Side-chain chemistry at a nanobody interface with a bacterial DUF4325 protein

The target was a bacterial DUF4325 domain-containing protein, possibly a single domain of it: MVIKITDHVTRCHTNNDGEKIFNLIKPLIDKGNKVELSFNGIDSITSSFVNSAFIELLQYFEFSHIRSRLNFISTNKSINQIIRKRFKFETEDRQKLELREAI

The starting binder was a nanobody, numbered here sequentially along its chain: QVQLQESGGGLVQPGGSLRLSCAASGSNFTLYIMGWYRQDPGKGRELVALIAGGGSTEYAGSVKGRFTISRDNAKNTVYLEMSSLKPEDTAVYYCNAKRYLVGGRVLDFWGQGTQVTVSS

The site was largely helical. The binder's CDR1 reached a target loop around Glu62, while all three CDRs met a helical stretch that included Arg94, Gln95, Glu98 and Leu99. All structures and binding outcomes described here were computed, and none was measured. Mutations refer to the binder, and each variant was built on and compared with the best design so far, called the working design.

Where T30N, A52G, S56R and Y100L were made together, predicted affinity fell steeply. The binder's Tyr100 had lain against the target's Arg94 and Glu98, and leucine lacks its broad aromatic face. The variant had no reliable binding arrangement, however, and no single mutation could be blamed.

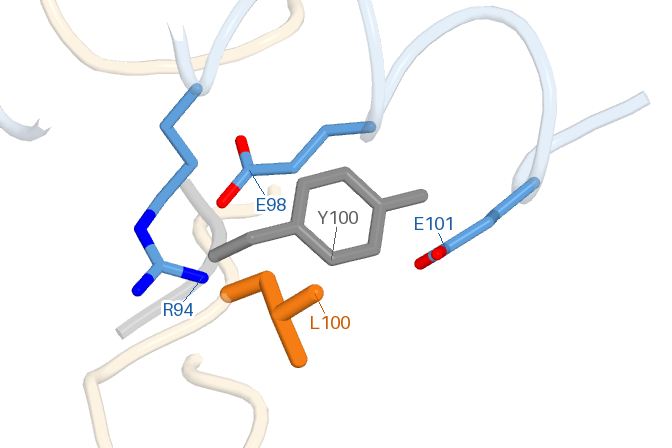
Y100L with target Arg94, Glu98 and Glu101, showing the old side chain in gray, the new in orange and target residues in blue. Only one of the repeated predictions is pictured each time, with dashes for its possible hydrogen bonds; a bond that most other predictions lack is treated as absent in the text.

The modelled affinity of the S56I variant came out about even with the working design. Ser56 in CDR2 had only grazed the target's Leu99, whereas isoleucine rested against its Lys96. Added nonpolar contact apparently offered little here, and serine stayed.

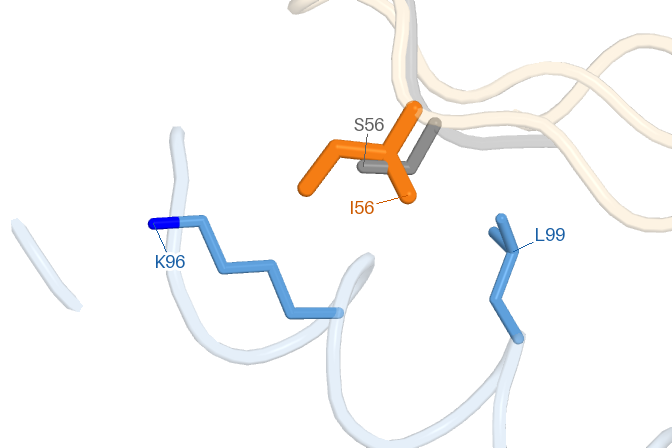
S56I with target Lys96 and Leu99.

Given L31Q, I33V, E58W and L101Y, the model expected greatly diminished binding. The original side chains had touched the target at Thr91, Gln95, Glu98, Leu99, Ile103 and Gln59. With so much altered and no dependable complex, the cause remained unresolved.

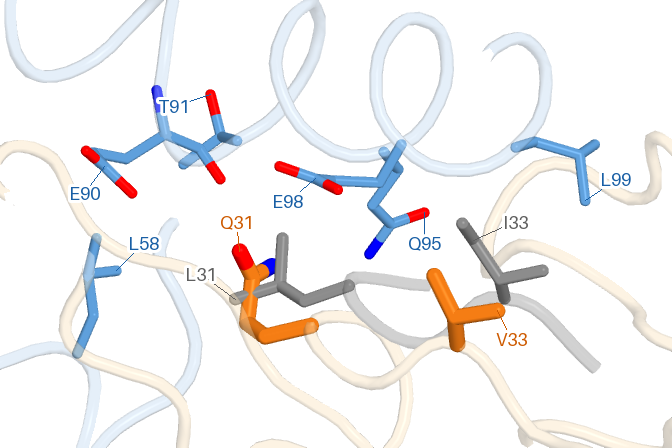
L31Q and I33V with target Leu58, Thr91, Gln95, Glu98 and Leu99 among the residues drawn.

With N28Y alone, predicted affinity dropped sharply. Asn28 in CDR1 had hydrogen-bonded to the backbone of the target's Leu58, Phe61 and Phe63. A compact amide can both donate and accept such bonds at close range, which a bulky ring probably could not reproduce. The variant could not be placed with confidence.

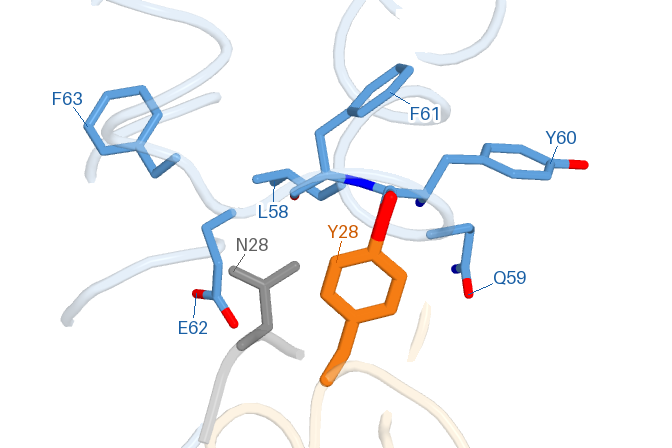
N28Y with target residues Leu58 through Phe63.

The variant carrying S27D, N28F, Y32I and Y100W came out far behind in computed affinity, with no trustworthy complex. It again removed the Asn28 amide, and it put an acid at a position facing the target's Glu62. Either could have hurt, as could the other mutations.

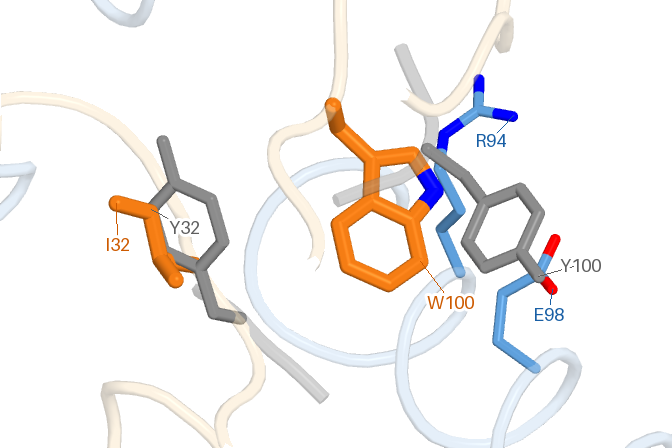
Y100W and Y32I with target Arg94 and Glu98.

Given S56E, the model expected improved binding, and this variant became the working design. Serine had skirted the target's Leu99, and glutamate only brushed Lys96 and Leu99, so the contacts explained little. Attraction to the positive lysine was a plausible reason, since uncharged isoleucine had brought no gain.

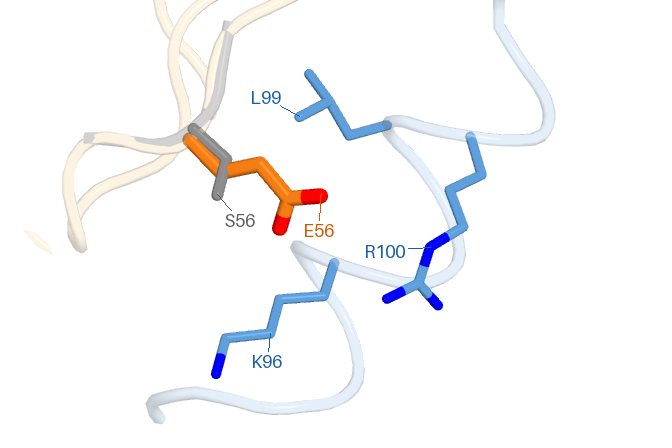
S56E with target Lys96, Leu99 and Arg100.

Where A52Y, E58K, Y100Q and V102E were combined, predicted affinity plunged and no convincing complex emerged. Tyrosine may have crowded the spot where the binder's small Ala52 met the target's Gln95, but the set also reversed the charge at position 58 and altered CDR3.

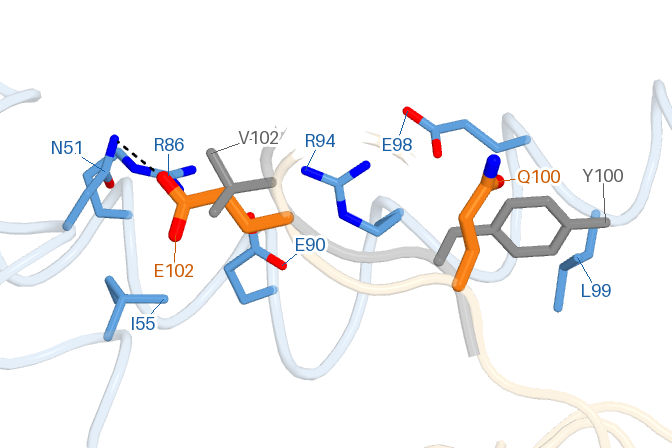
V102E and Y100Q with target Asn51, Ile55, Arg86, Arg94 and Glu98 among the residues drawn.

The modelled affinity of the S27R variant came out ahead, and it became the working design. Ser27 in CDR1 had by then made only faint contact with the target's Glu62. Arginine lay along Tyr60, Phe61 and Glu62 and hydrogen-bonded to the Tyr60 backbone. Its reach probably accounted for the gain, and its charge may have suited this acidic loop.

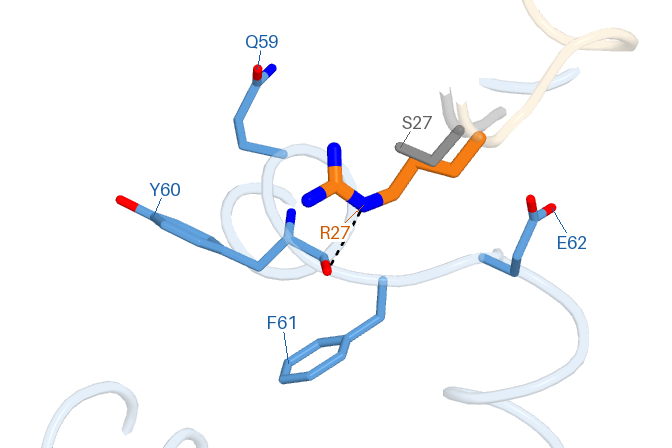
S27R with target Gln59, Tyr60, Phe61 and Glu62.

Given L31F, the model expected much weaker binding. Leu31 in CDR1 had rested on the target's Thr91 and bonded to Gln95 through its backbone. Phenylalanine kept both interactions and also reached Leu58 and Phe63, so the contacts did not explain the loss. The rigid ring may have fitted less comfortably than leucine.

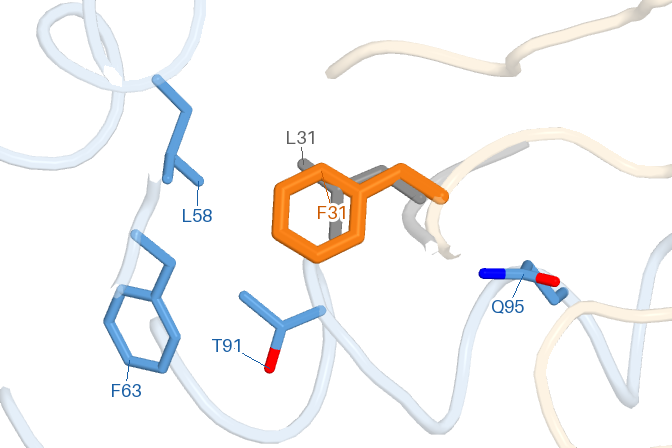
L31F with target Leu58, Phe63, Thr91 and Gln95.

When L31Y, G53S, E56S and L101D were introduced, predicted affinity fell heavily, leaving no credible complex. The set placed another ring at position 31 and removed the binder's Glu56, which in the working design now formed a salt bridge with the target's Lys96. Both were plausible but unseparated causes.

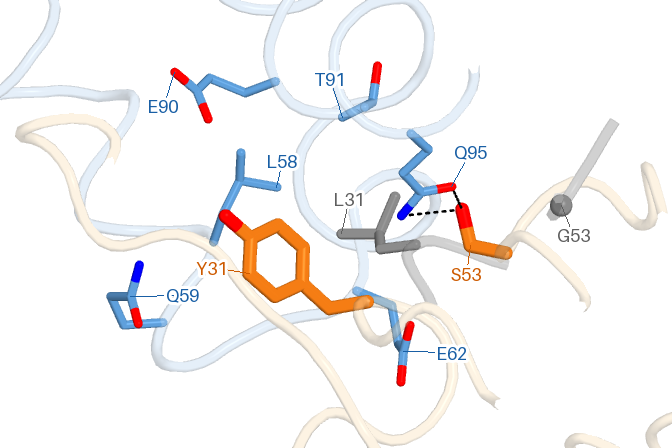
L31Y and G53S with target Leu58, Thr91 and Gln95 among the residues drawn.

The G26D, N28K, I33D and Y59L variant trailed far behind in computed affinity, and its placement was uncertain. It gave up the Asn28 amide and put a charge where the binder's Ile33 had met the target's Gln95, Glu98 and Leu99. Aspartate seemed ill suited beside an acid and a leucine, though its effect was not isolated.

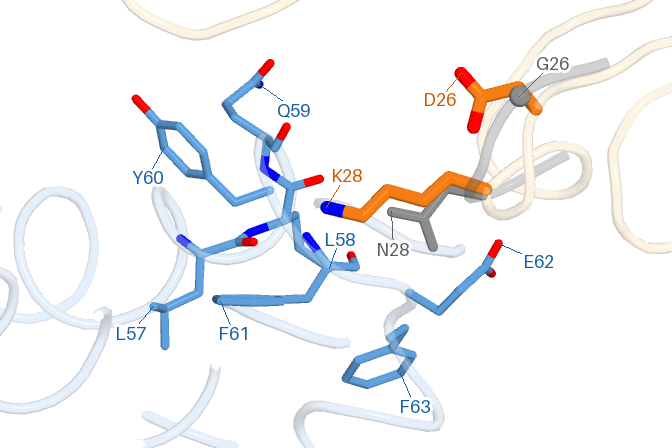
N28K and G26D, laid onto the earlier design's pose, with target residues Leu57 through Phe63.

Given I33V, Y100R, V102Y and G103S, the model expected stronger binding, and all four were carried into the working design. In CDR3, Arg100 kept tyrosine's backbone hydrogen bond and packing with the target's Arg94, and formed a salt bridge with Glu98. Where Val102 had made only glancing contacts, tyrosine lay against the target's Asn51 and Ile55 and hydrogen-bonded to its Glu56.

Elsewhere, the shorter Val33 retained the target's Gln95 and Leu99 but no longer reached Glu98, and the binder's Ala52 settled against Gln95 and Leu99. Ser103, like glycine before it, made no lasting contact. The credit could not be divided from this variant alone.

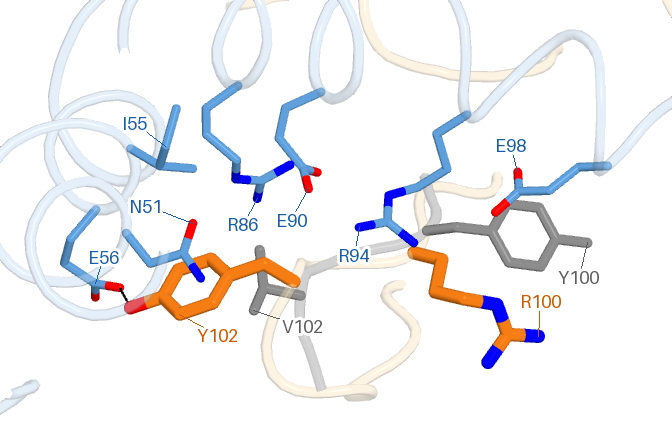
V102Y and Y100R with target Asn51, Ile55, Glu56, Arg94 and Glu98 among the residues drawn.

Where N28W was made, predicted affinity fell sharply. Tryptophan spread over the target's Gln59 through Glu62 and bonded to the Tyr60 backbone, but asparagine's hydrogen bonds were lost, as was the hold of the binder's Arg27 on Tyr60 and Phe61. New hydrogen bonds from its Leu31 and Arg99 evidently did not compensate. As with tyrosine, bulk seemed a poor substitute for the amide.

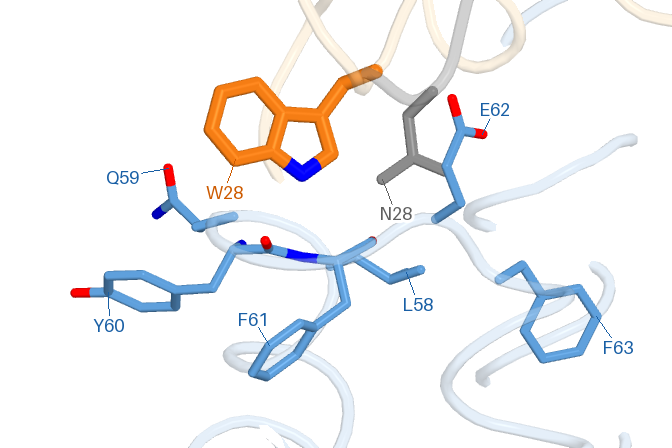
N28W with target residues Leu58 through Phe63.

The modelled affinity of the G53L variant came out behind the working design. The backbone hydrogen bond from this CDR2 position to the target's Gln95 survived, and leucine added no contact. The binder's Arg99 gained a bond to Gln59, while its Arg100 stopped packing against Arg94. These shifts gave no clear explanation, although the loop may have needed glycine's small size or flexibility.

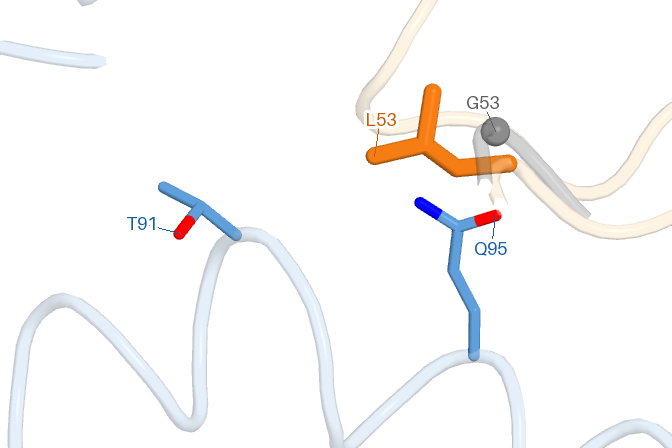
G53L with target Thr91 and Gln95.

Given G26Y, L31D, Y32F and Y102T, the model expected greatly reduced binding and found no secure arrangement. Aspartate put a charge where the binder's Leu31 had nestled against the target's Leu58 and Thr91, and threonine lacked the reach of Tyr102. Their separate costs remained unknown.

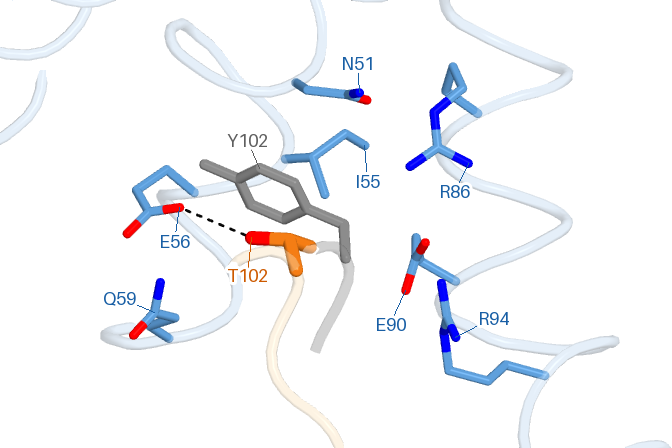
Y102T with target Asn51, Ile55 and Glu56 among the residues drawn.

With Y102A alone, predicted affinity declined. Alanine only skimmed the target's Ile55 and nearby residues, giving up tyrosine's packing and its hydrogen bond to the target's Glu56. The binder's Arg100 also sat close to the like-charged Arg94. This suggested that Tyr102 had contributed to the earlier combined gain.

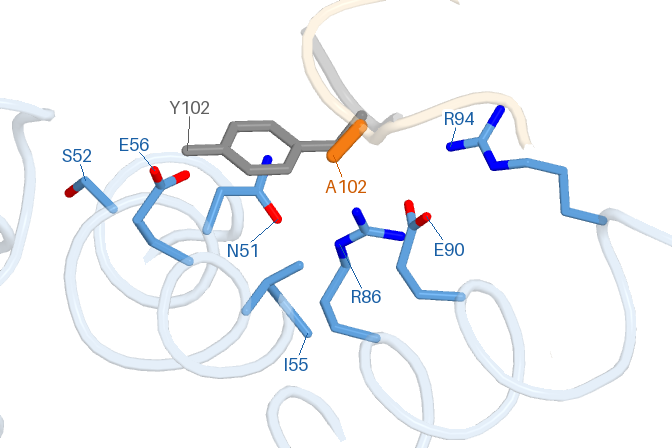
Y102A with target Asn51, Ile55 and Glu56 among the residues drawn.

The computed affinity of the T30N variant came out about level, and threonine was retained. Both residues bonded to the target's Gln95 through the CDR1 backbone, which probably explained why the side chain mattered little.

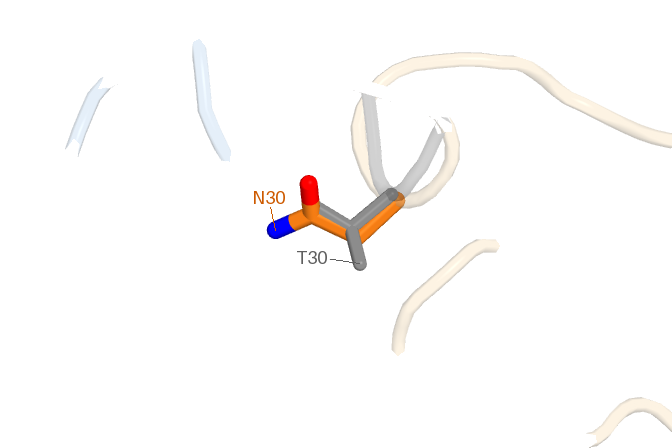
T30N, with no target residue close enough to be drawn.

The best design overall carried S27R, I33V, S56E, Y100R, V102Y and G103S. It had a confidently modelled interface and was predicted to bind far better than the starting nanobody.

Its sequence was: QVQLQESGGGLVQPGGSLRLSCAASGRNFTLYVMGWYRQDPGKGRELVALIAGGGETEYAGSVKGRFTISRDNAKNTVYLEMSSLKPEDTAVYYCNAKRRLYSGRVLDFWGQGTQVTVSS

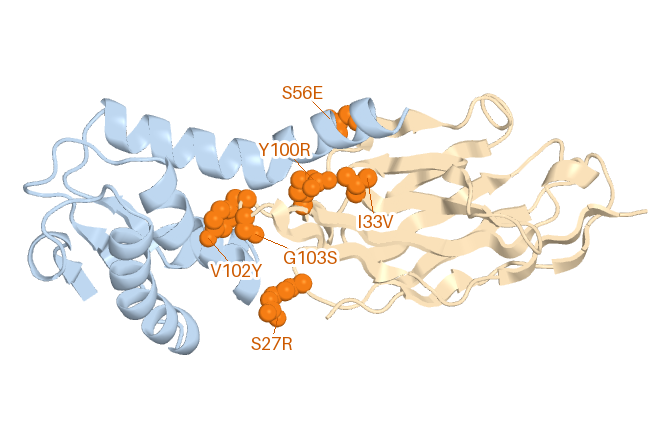
The final complex, with the target in pale blue, the binder in pale orange and side chains that differ from the start as orange spheres.

At the target's loop, the predictions favored a compact amide, binder Asn28, to bond with the backbone, and a long basic Arg27 beside it. Along the helix, they favored leucine at binder position 31, a modest aliphatic residue at 33, glycine at 53 and an acid at 56 near the target's Lys96. The binder's Leu50, Ala52 and Glu58 also lay against Leu99, though none was tested alone. In CDR3, they favored Tyr102 against the target's Asn51, Ile55 and Glu56 and, less certainly, Arg100 opposite Glu98. They argued against rings at positions 28 and 31, bulk at 53 and trimming 102 to alanine. Touching more of this target was not enough to raise predicted affinity, and the side chains that helped appeared to match a particular charge or hydrogen-bonding partner.